Interviewer: The target is the arsenate-mycothiol transferase ArsC2, with this sequence: MRKLKVLFLCTGNSCRSVMGETQLRHIAGDRFEVHSAGTSPKGINPIARQVLEETGVDTDGIRSKHLSEFLESEIDYAIIVCDDAAESCPRAWPGLRNKLLWPFEDPPAFPGTEAEKLNKFREVRDAIRQRLTSWVAELEASGAFEQK

The starting design is a 94-residue minibinder: SKNMERLQNVQDMIFNASNDVAEMDPAFERRMMKYIRKALRKAKKILKKIEAGGDEKEIKKEVKKLRKEVEKIVKVVEKQKKKEEKERGLNHHQ

This is the structural model for those sequences.
Amino acid sequence: MRKLKVLFLCTGNSCRSVMGETQLRHIAGDRFEVHSAGTSPKGINPIARQVLEETGVDTDGIRSKHLSEFLESEIDYAIIVCDDAAESCPRAWPGLRNKLLWPFEDPPAFPGTEAEKLNKFREVRDAIRQRLTSWVAELEASGAFEQK
Amino acid sequence: SKNMERLQNVQDMIFNASNDVAEMDPAFERRMMKYIRKALRKAKKILKKIEAGGDEKEIKKEVKKLRKEVEKIVKVVEKQKKKEEKERGLNHHQ
């Protein structure tokens, strides 16, 4: 059975793309080889790590990665989770098969109290998980994981 | 770490050059992509040394050497970018 290779992209590779990587791996790591990267890696946001771990998601060993690590890779889906999709996606990437644009709010940029920001991280975590769950179901229905 | 930051700065230079050449003359793109791919592979090799906890002084030297190679690539790409932008500006300016 061939795993689909998925790369989540945002500028900093610190929050939303990390949430995509870790949650898809948790949900369907038997079906996907999952990675994340950014054009300006900033390290893993500690609040993002905290809220992911609240749900039992494993965050051990993750790091922020520069997108150039994947330019010679075969990628089945690049999933861009920030609003600046055109600026995030490399133009010279012959191994990329599909590009998806799934913008989500940027939790670190949310104005508010510490508690309100923490709740925004949880909201975006959950929104990403819901989109991933429905997407995996769509792929299963379309036969994407069948060997042929 | 400081070497990871140094390497990521070089990775960004390679990435930007790769994007620039993809919009340029196809023959020029083919020539430059040979050097860009070689730089990407050297960057990946250095990254593996950083992740393995390699000697920081040796890694710093390797990143500086790669940076100099990439600066030559960037210079050639920027010269061609200016040439092609001038050609587009002349055609657009009426």

Where does it sit?

Designer: Against a target helix carrying L67, S68, E69 and L71, and the loops around it. From the binder's first helix, F15 lies among the target's T39, H66, L67, L71 and P90, while Q8 meets P41, Q11 meets H66, and N19 and E23 reach R91. From its second helix, L40 rests against the target's S68 and L71, R37 and R41 face E72, and E51 pairs with R63. All structures and outcomes here are computed predictions, not measurements.

Interviewer: Taking the best design so far as the baseline each time, would S18F be a gain or a loss for binding?

Designer: A large predicted gain. The serine, on the first helix, only grazes the target's L71, whereas phenylalanine settles against both L71 and P90. The ring probably helps by covering a nonpolar patch that serine is too small to fill. The binder's R37 also gains a salt bridge to the target's E72. S18F enters the baseline.

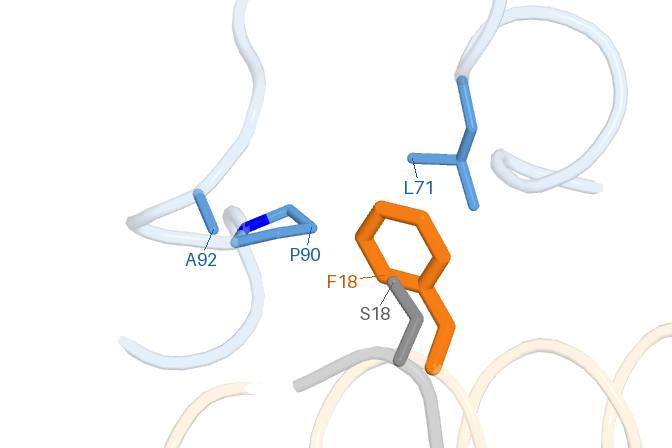
S18F beside the target's L71, P90 and A92, with the old side chain gray, the new one orange and target residues blue. Here and below, any dashes link polar atoms that lie close in one sampled model; the text counts only contacts that most of the models share.

Interviewer: True or false: D12S strengthens binding to the target.

Designer: True, predicted binding improves, and the edit stays. Aspartate and serine both just brush the target's T39 and H66 from the first helix, so the contacts don't explain it. Perhaps a small, uncharged side chain is easier to accommodate there.

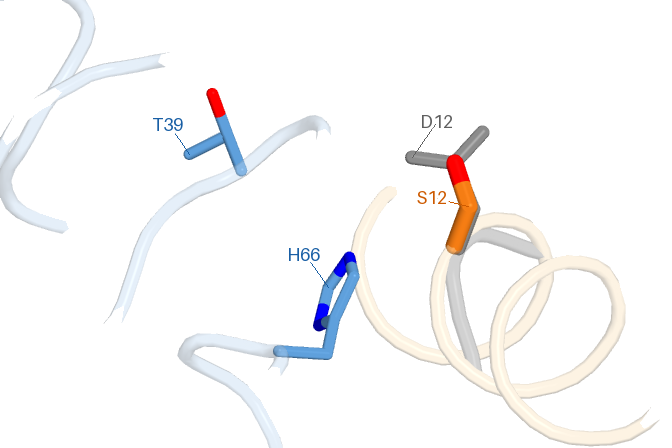
D12S with the target's T39 and H66.

Interviewer: Characterise the binding outcome of Q11A.

Designer: Severely impaired, by prediction. Glutamine lies against the target's H66, and with alanine the binder can no longer be placed reliably. A lone methyl group presumably cannot reach far enough to support the histidine. The baseline keeps Q11.

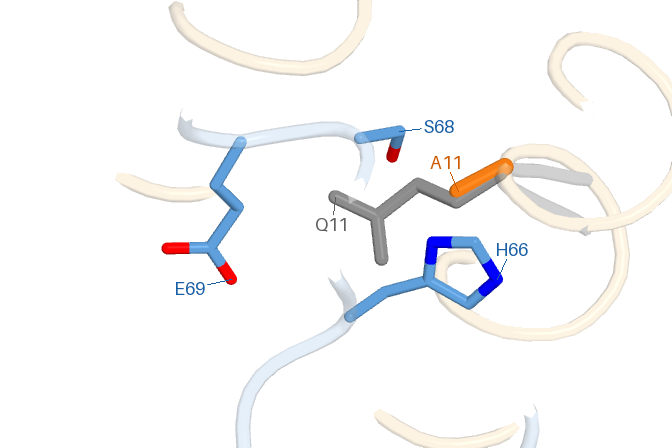
Q11A overlaid on the earlier pose, with the target's H66, S68 and E69.

Interviewer: Say we engineer E29R into the binder. Gain, loss, or no real change?

Designer: A predicted gain, so it is carried forward. Neither residue at this second-helix position touches the target consistently. Elsewhere, the binder's N19 recovers a hydrogen bond to the target's R91 backbone and L40 gains contact with E72, while R41 loses its salt bridge to E72. The effect looks indirect, possibly through overall charge or the way the helices sit.

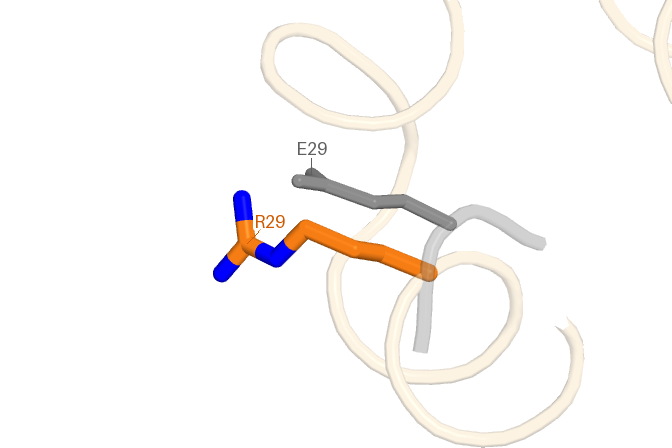
E29R, with no target residue close enough to be drawn.

Interviewer: Does the L40W variant retain, exceed or fall short of the baseline's binding?

Designer: It is predicted to fall far short. Leucine nestles against the target's S68, L71 and E72, and tryptophan leaves the complex without a dependable arrangement. I infer that the space suits a medium-sized hydrophobic side chain and cannot take the bulky indole. L40 stays.

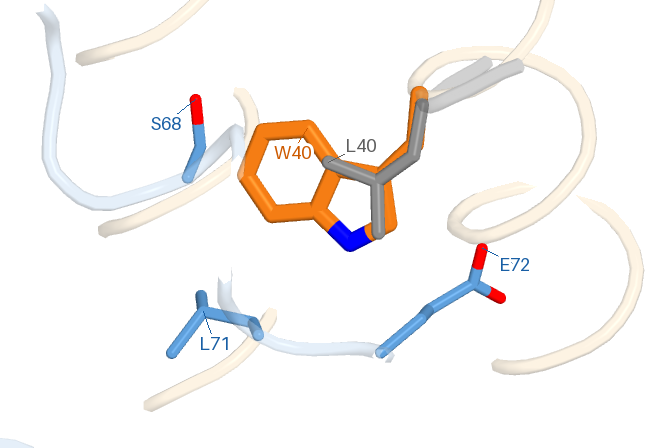
L40W with the target's S68, L71 and E72.

Interviewer: Would F15Y together with R37H be a gain or a loss?

Designer: A gain in the model, and both edits join the baseline. Tyrosine keeps the phenylalanine's contacts with the target's T39, H66, L67, L71 and P90, and adds a hydrogen bond to the C89 backbone. On the second helix, histidine still lies against the target's E72 but replaces arginine's salt bridge with a hydrogen bond, and the binder's R41 regains its own salt bridge to E72. This variant alone cannot divide the credit between the edits.

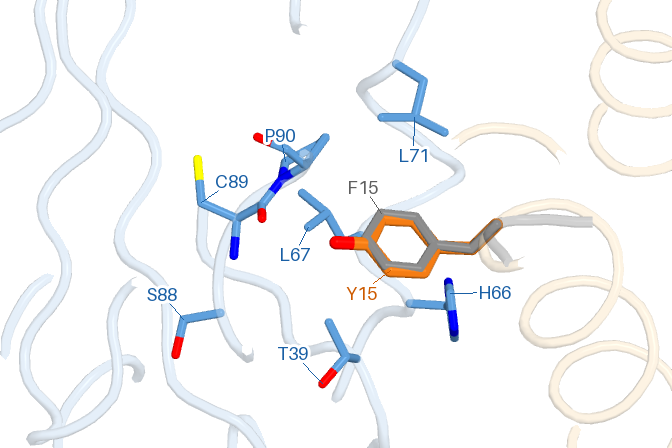
F15Y with the target's T39, H66, L67, L71, C89 and P90.

Interviewer: True or false: Q8W strengthens binding.

Designer: False; predicted binding gets weaker. Glutamine touches the target's P41 and hydrogen-bonds to the S64 backbone. Tryptophan touches both residues but loses the bond, which suggests that extra surface is a poor substitute for that polar link. Q8 remains.

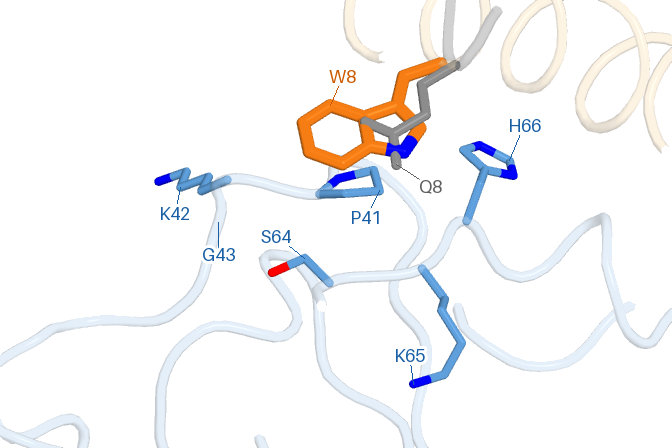
Q8W with the target's P41, S64, K65 and H66.

Interviewer: How would you characterise the outcome of Y15F?

Designer: Impaired binding, according to the prediction. Removing the hydroxyl removes the hydrogen bond to the target's C89 backbone. The ring also loses L71, and the binder's N19 no longer lies closely against the target's R91. Since H37 is unchanged, this isolates a benefit from tyrosine, whose hydroxyl probably anchors the ring. The baseline keeps Y15.

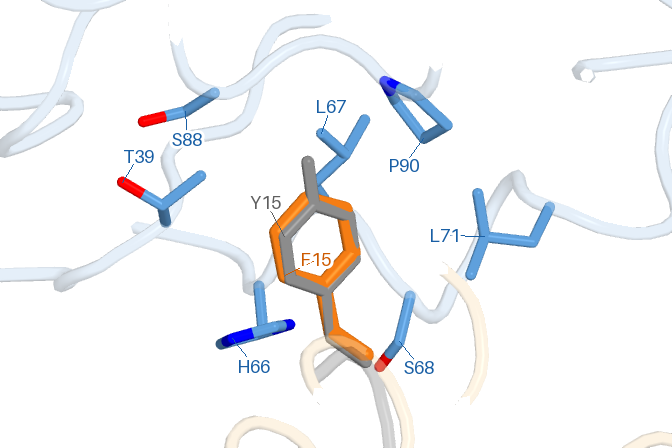
Y15F with the target's T39, H66, L67, L71 and P90.

Interviewer: Say we introduce K44E. Gain, loss, or no real change?

Designer: A large predicted loss, so it is dropped. The lysine, on the second helix, only skims the target's E69, yet with glutamate no convincing complex emerges. Charge is the likely reason: the edit puts an acid where the target already presents E69, with E72 nearby. Repulsion can matter even where direct contact is light.

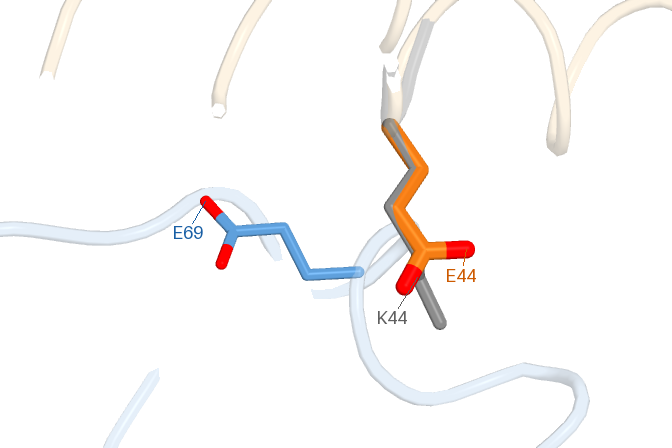
K44E overlaid on the earlier pose, with the target's E69.

Interviewer: Does the A22F variant retain, exceed or fall short of the baseline?

Designer: It falls far short in predicted binding. Alanine, on the first helix, makes glancing contact with the target's R91 and A92, and with phenylalanine the binder's position becomes uncertain. The ring may crowd that loop, so a light contact need not mean there is room to fill. A22 stays.

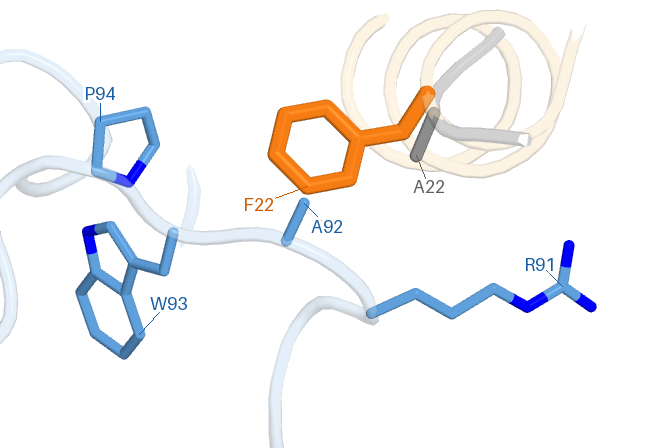
A22F overlaid on the earlier pose, with the target's R91, A92, W93 and P94.

Interviewer: Would Q11N be a gain or a loss?

Designer: A large loss is predicted, and Q11 is kept. Asparagine preserves the amide but is a methylene shorter, and the model finds no trustworthy way to dock it. Taken with the alanine result, this suggests that glutamine's length matters for lying against the target's H66.

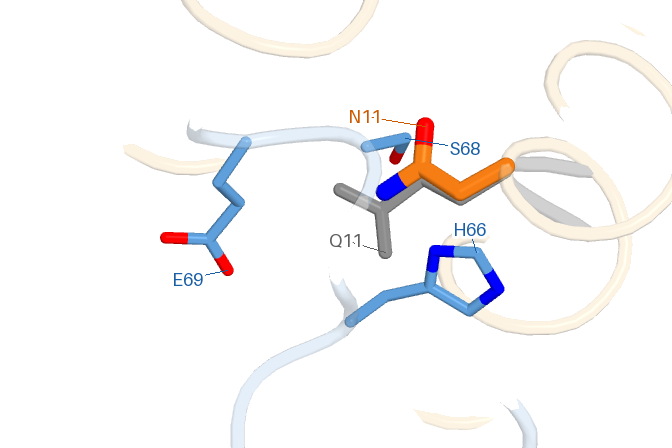
Q11N overlaid on the earlier pose, with the target's H66, S68 and E69.

Interviewer: True or false: S12L strengthens binding.

Designer: False; it is expected to get much weaker. Leucine, like serine, only brushes the target's T39 and H66, but neighbouring contacts suffer. The binder's Q8 loses its bond to the S64 backbone, and Y15 loses both L71 and its bond to C89. The larger side chain may nudge the first helix out of place. Serine outperforms both aspartate and leucine here, and it stays.

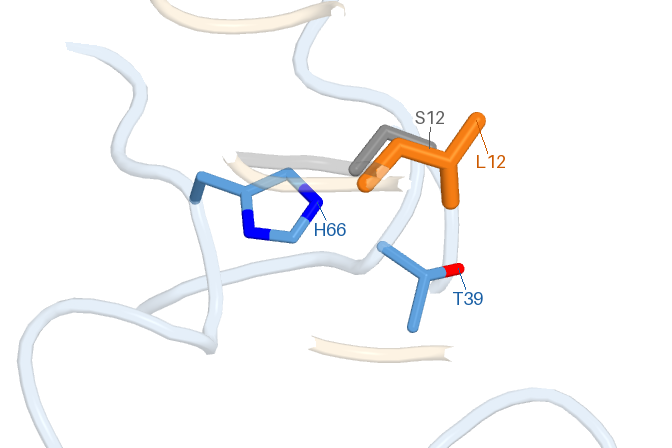
S12L with the target's T39 and H66.

Interviewer: Characterise the outcome of E51Q.

Designer: Predicted binding is essentially unchanged. Glutamate, on the second helix, forms a salt bridge with the target's R63, which neutral glutamine merely grazes. The pair seems to contribute little, perhaps because water competes for both charges. With no clear advantage to the edit, the baseline retains E51.

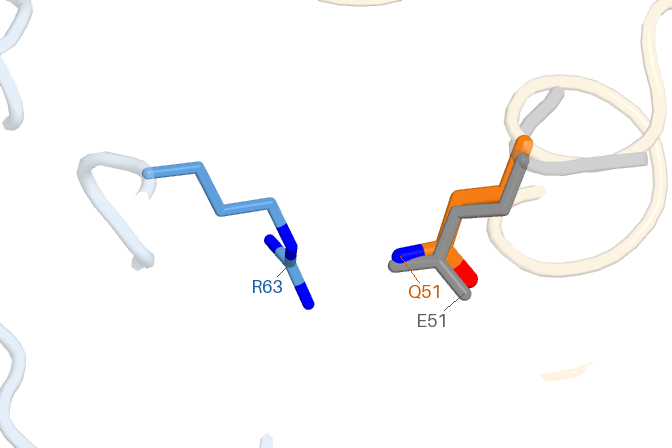
E51Q with the target's R63.

Interviewer: Say we combine Q8I and R41K. Gain, loss, or no real change?

Designer: A large computed loss, with no reliable placement for the binder. Isoleucine's side chain cannot make glutamine's hydrogen bond to the target's S64 backbone. Lysine keeps the positive charge but may not reproduce arginine's salt bridge to the target's E72. Either edit or both could be responsible, and neither is kept.

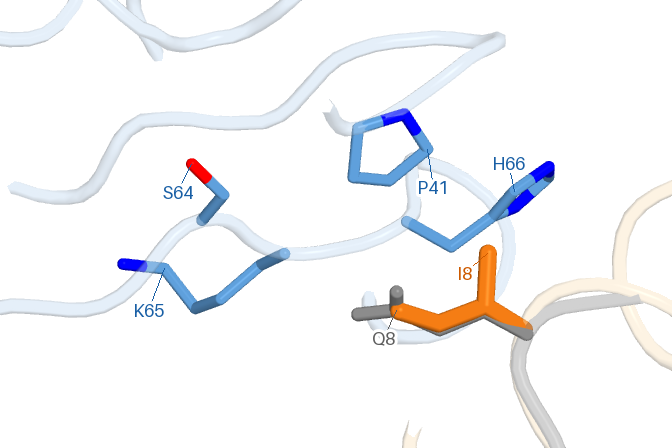
Q8I overlaid on the earlier pose, with the target's P41, S64, K65 and H66.

Interviewer: Does a variant with Q8K and D20Q retain, exceed or fall short of the baseline?

Designer: It is predicted to fall far short, and how it would dock is unresolved. Lysine replaces the amide by the target's P41 and S64 with a positive charge, while D20Q removes a negative charge that lightly touches the target's R91. Both could be unfavorable near basic target residues, but their effects can't be separated. Both are discarded.

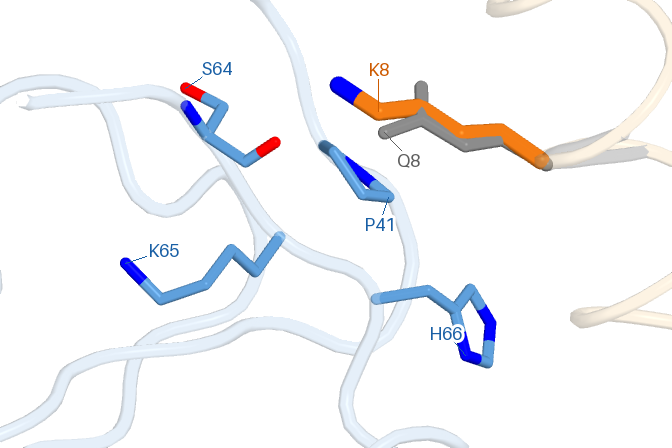
Q8K overlaid on the earlier pose, with the target's P41, S64, K65 and H66.

Interviewer: Would N19W be a gain or a loss?

Designer: A large predicted loss. Asparagine rests against the target's R91 and hydrogen-bonds to its backbone. Tryptophan touches P90 and R91 but gives up that bond, and the binder's Y15 loses L71 and its bond to C89. The indole appears to disturb the neighbouring anchor, so N19 stays.

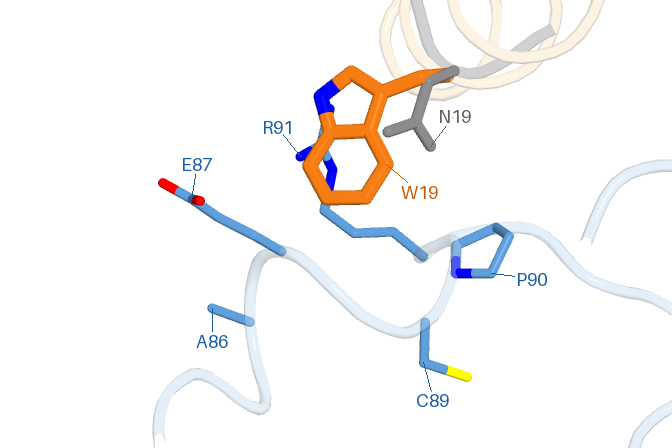
N19W with the target's C89, P90 and R91.

Interviewer: Which design comes out best overall?

Designer: The one carrying D12S, F15Y, S18F, E29R and R37H. It is predicted to bind far better than the start, with a confidently modelled interface.

Its sequence is: SKNMERLQNVQSMIYNAFNDVAEMDPAFRRRMMKYIHKALRKAKKILKKIEAGGDEKEIKKEVKKLRKEVEKIVKVVEKQKKKEEKERGLNHHQ

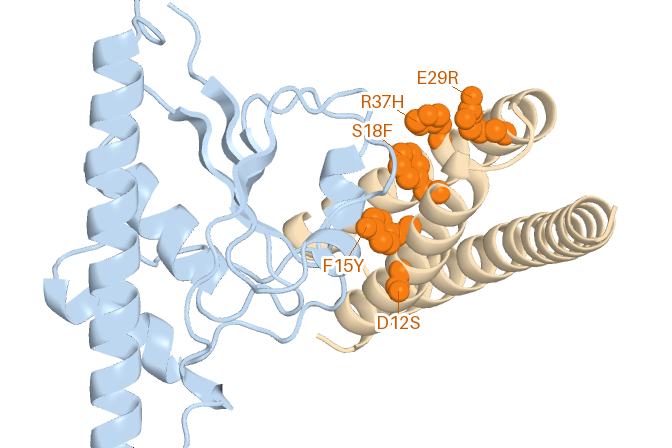
The final complex, with the target pale blue, the binder pale orange and side chains that differ from the start as orange spheres.

Interviewer: What does this target want from a binder?

Designer: The predictions favor a nonpolar centre around the target's L71, supplied by the binder's Y15, F18 and L40. Around it they favor hydrogen bonds to the target's backbone, from Q8 to S64, Y15 to C89 and N19 to R91. Position 11 prefers glutamine's reach toward the target's H66, and positions 12 and 22 do best small.

Facing the target's acidic E69 and E72, the favored design presents H37, R41 and K44, though the separate value of H37 and R41 is unsettled. Arginine at 29 appears to help indirectly, while the charge at 51 seems dispensable. The predictions argue against an acid at 44, shorter side chains at 11, losing the hydroxyl at 15, and added bulk at 8, 12, 19, 22 or 40.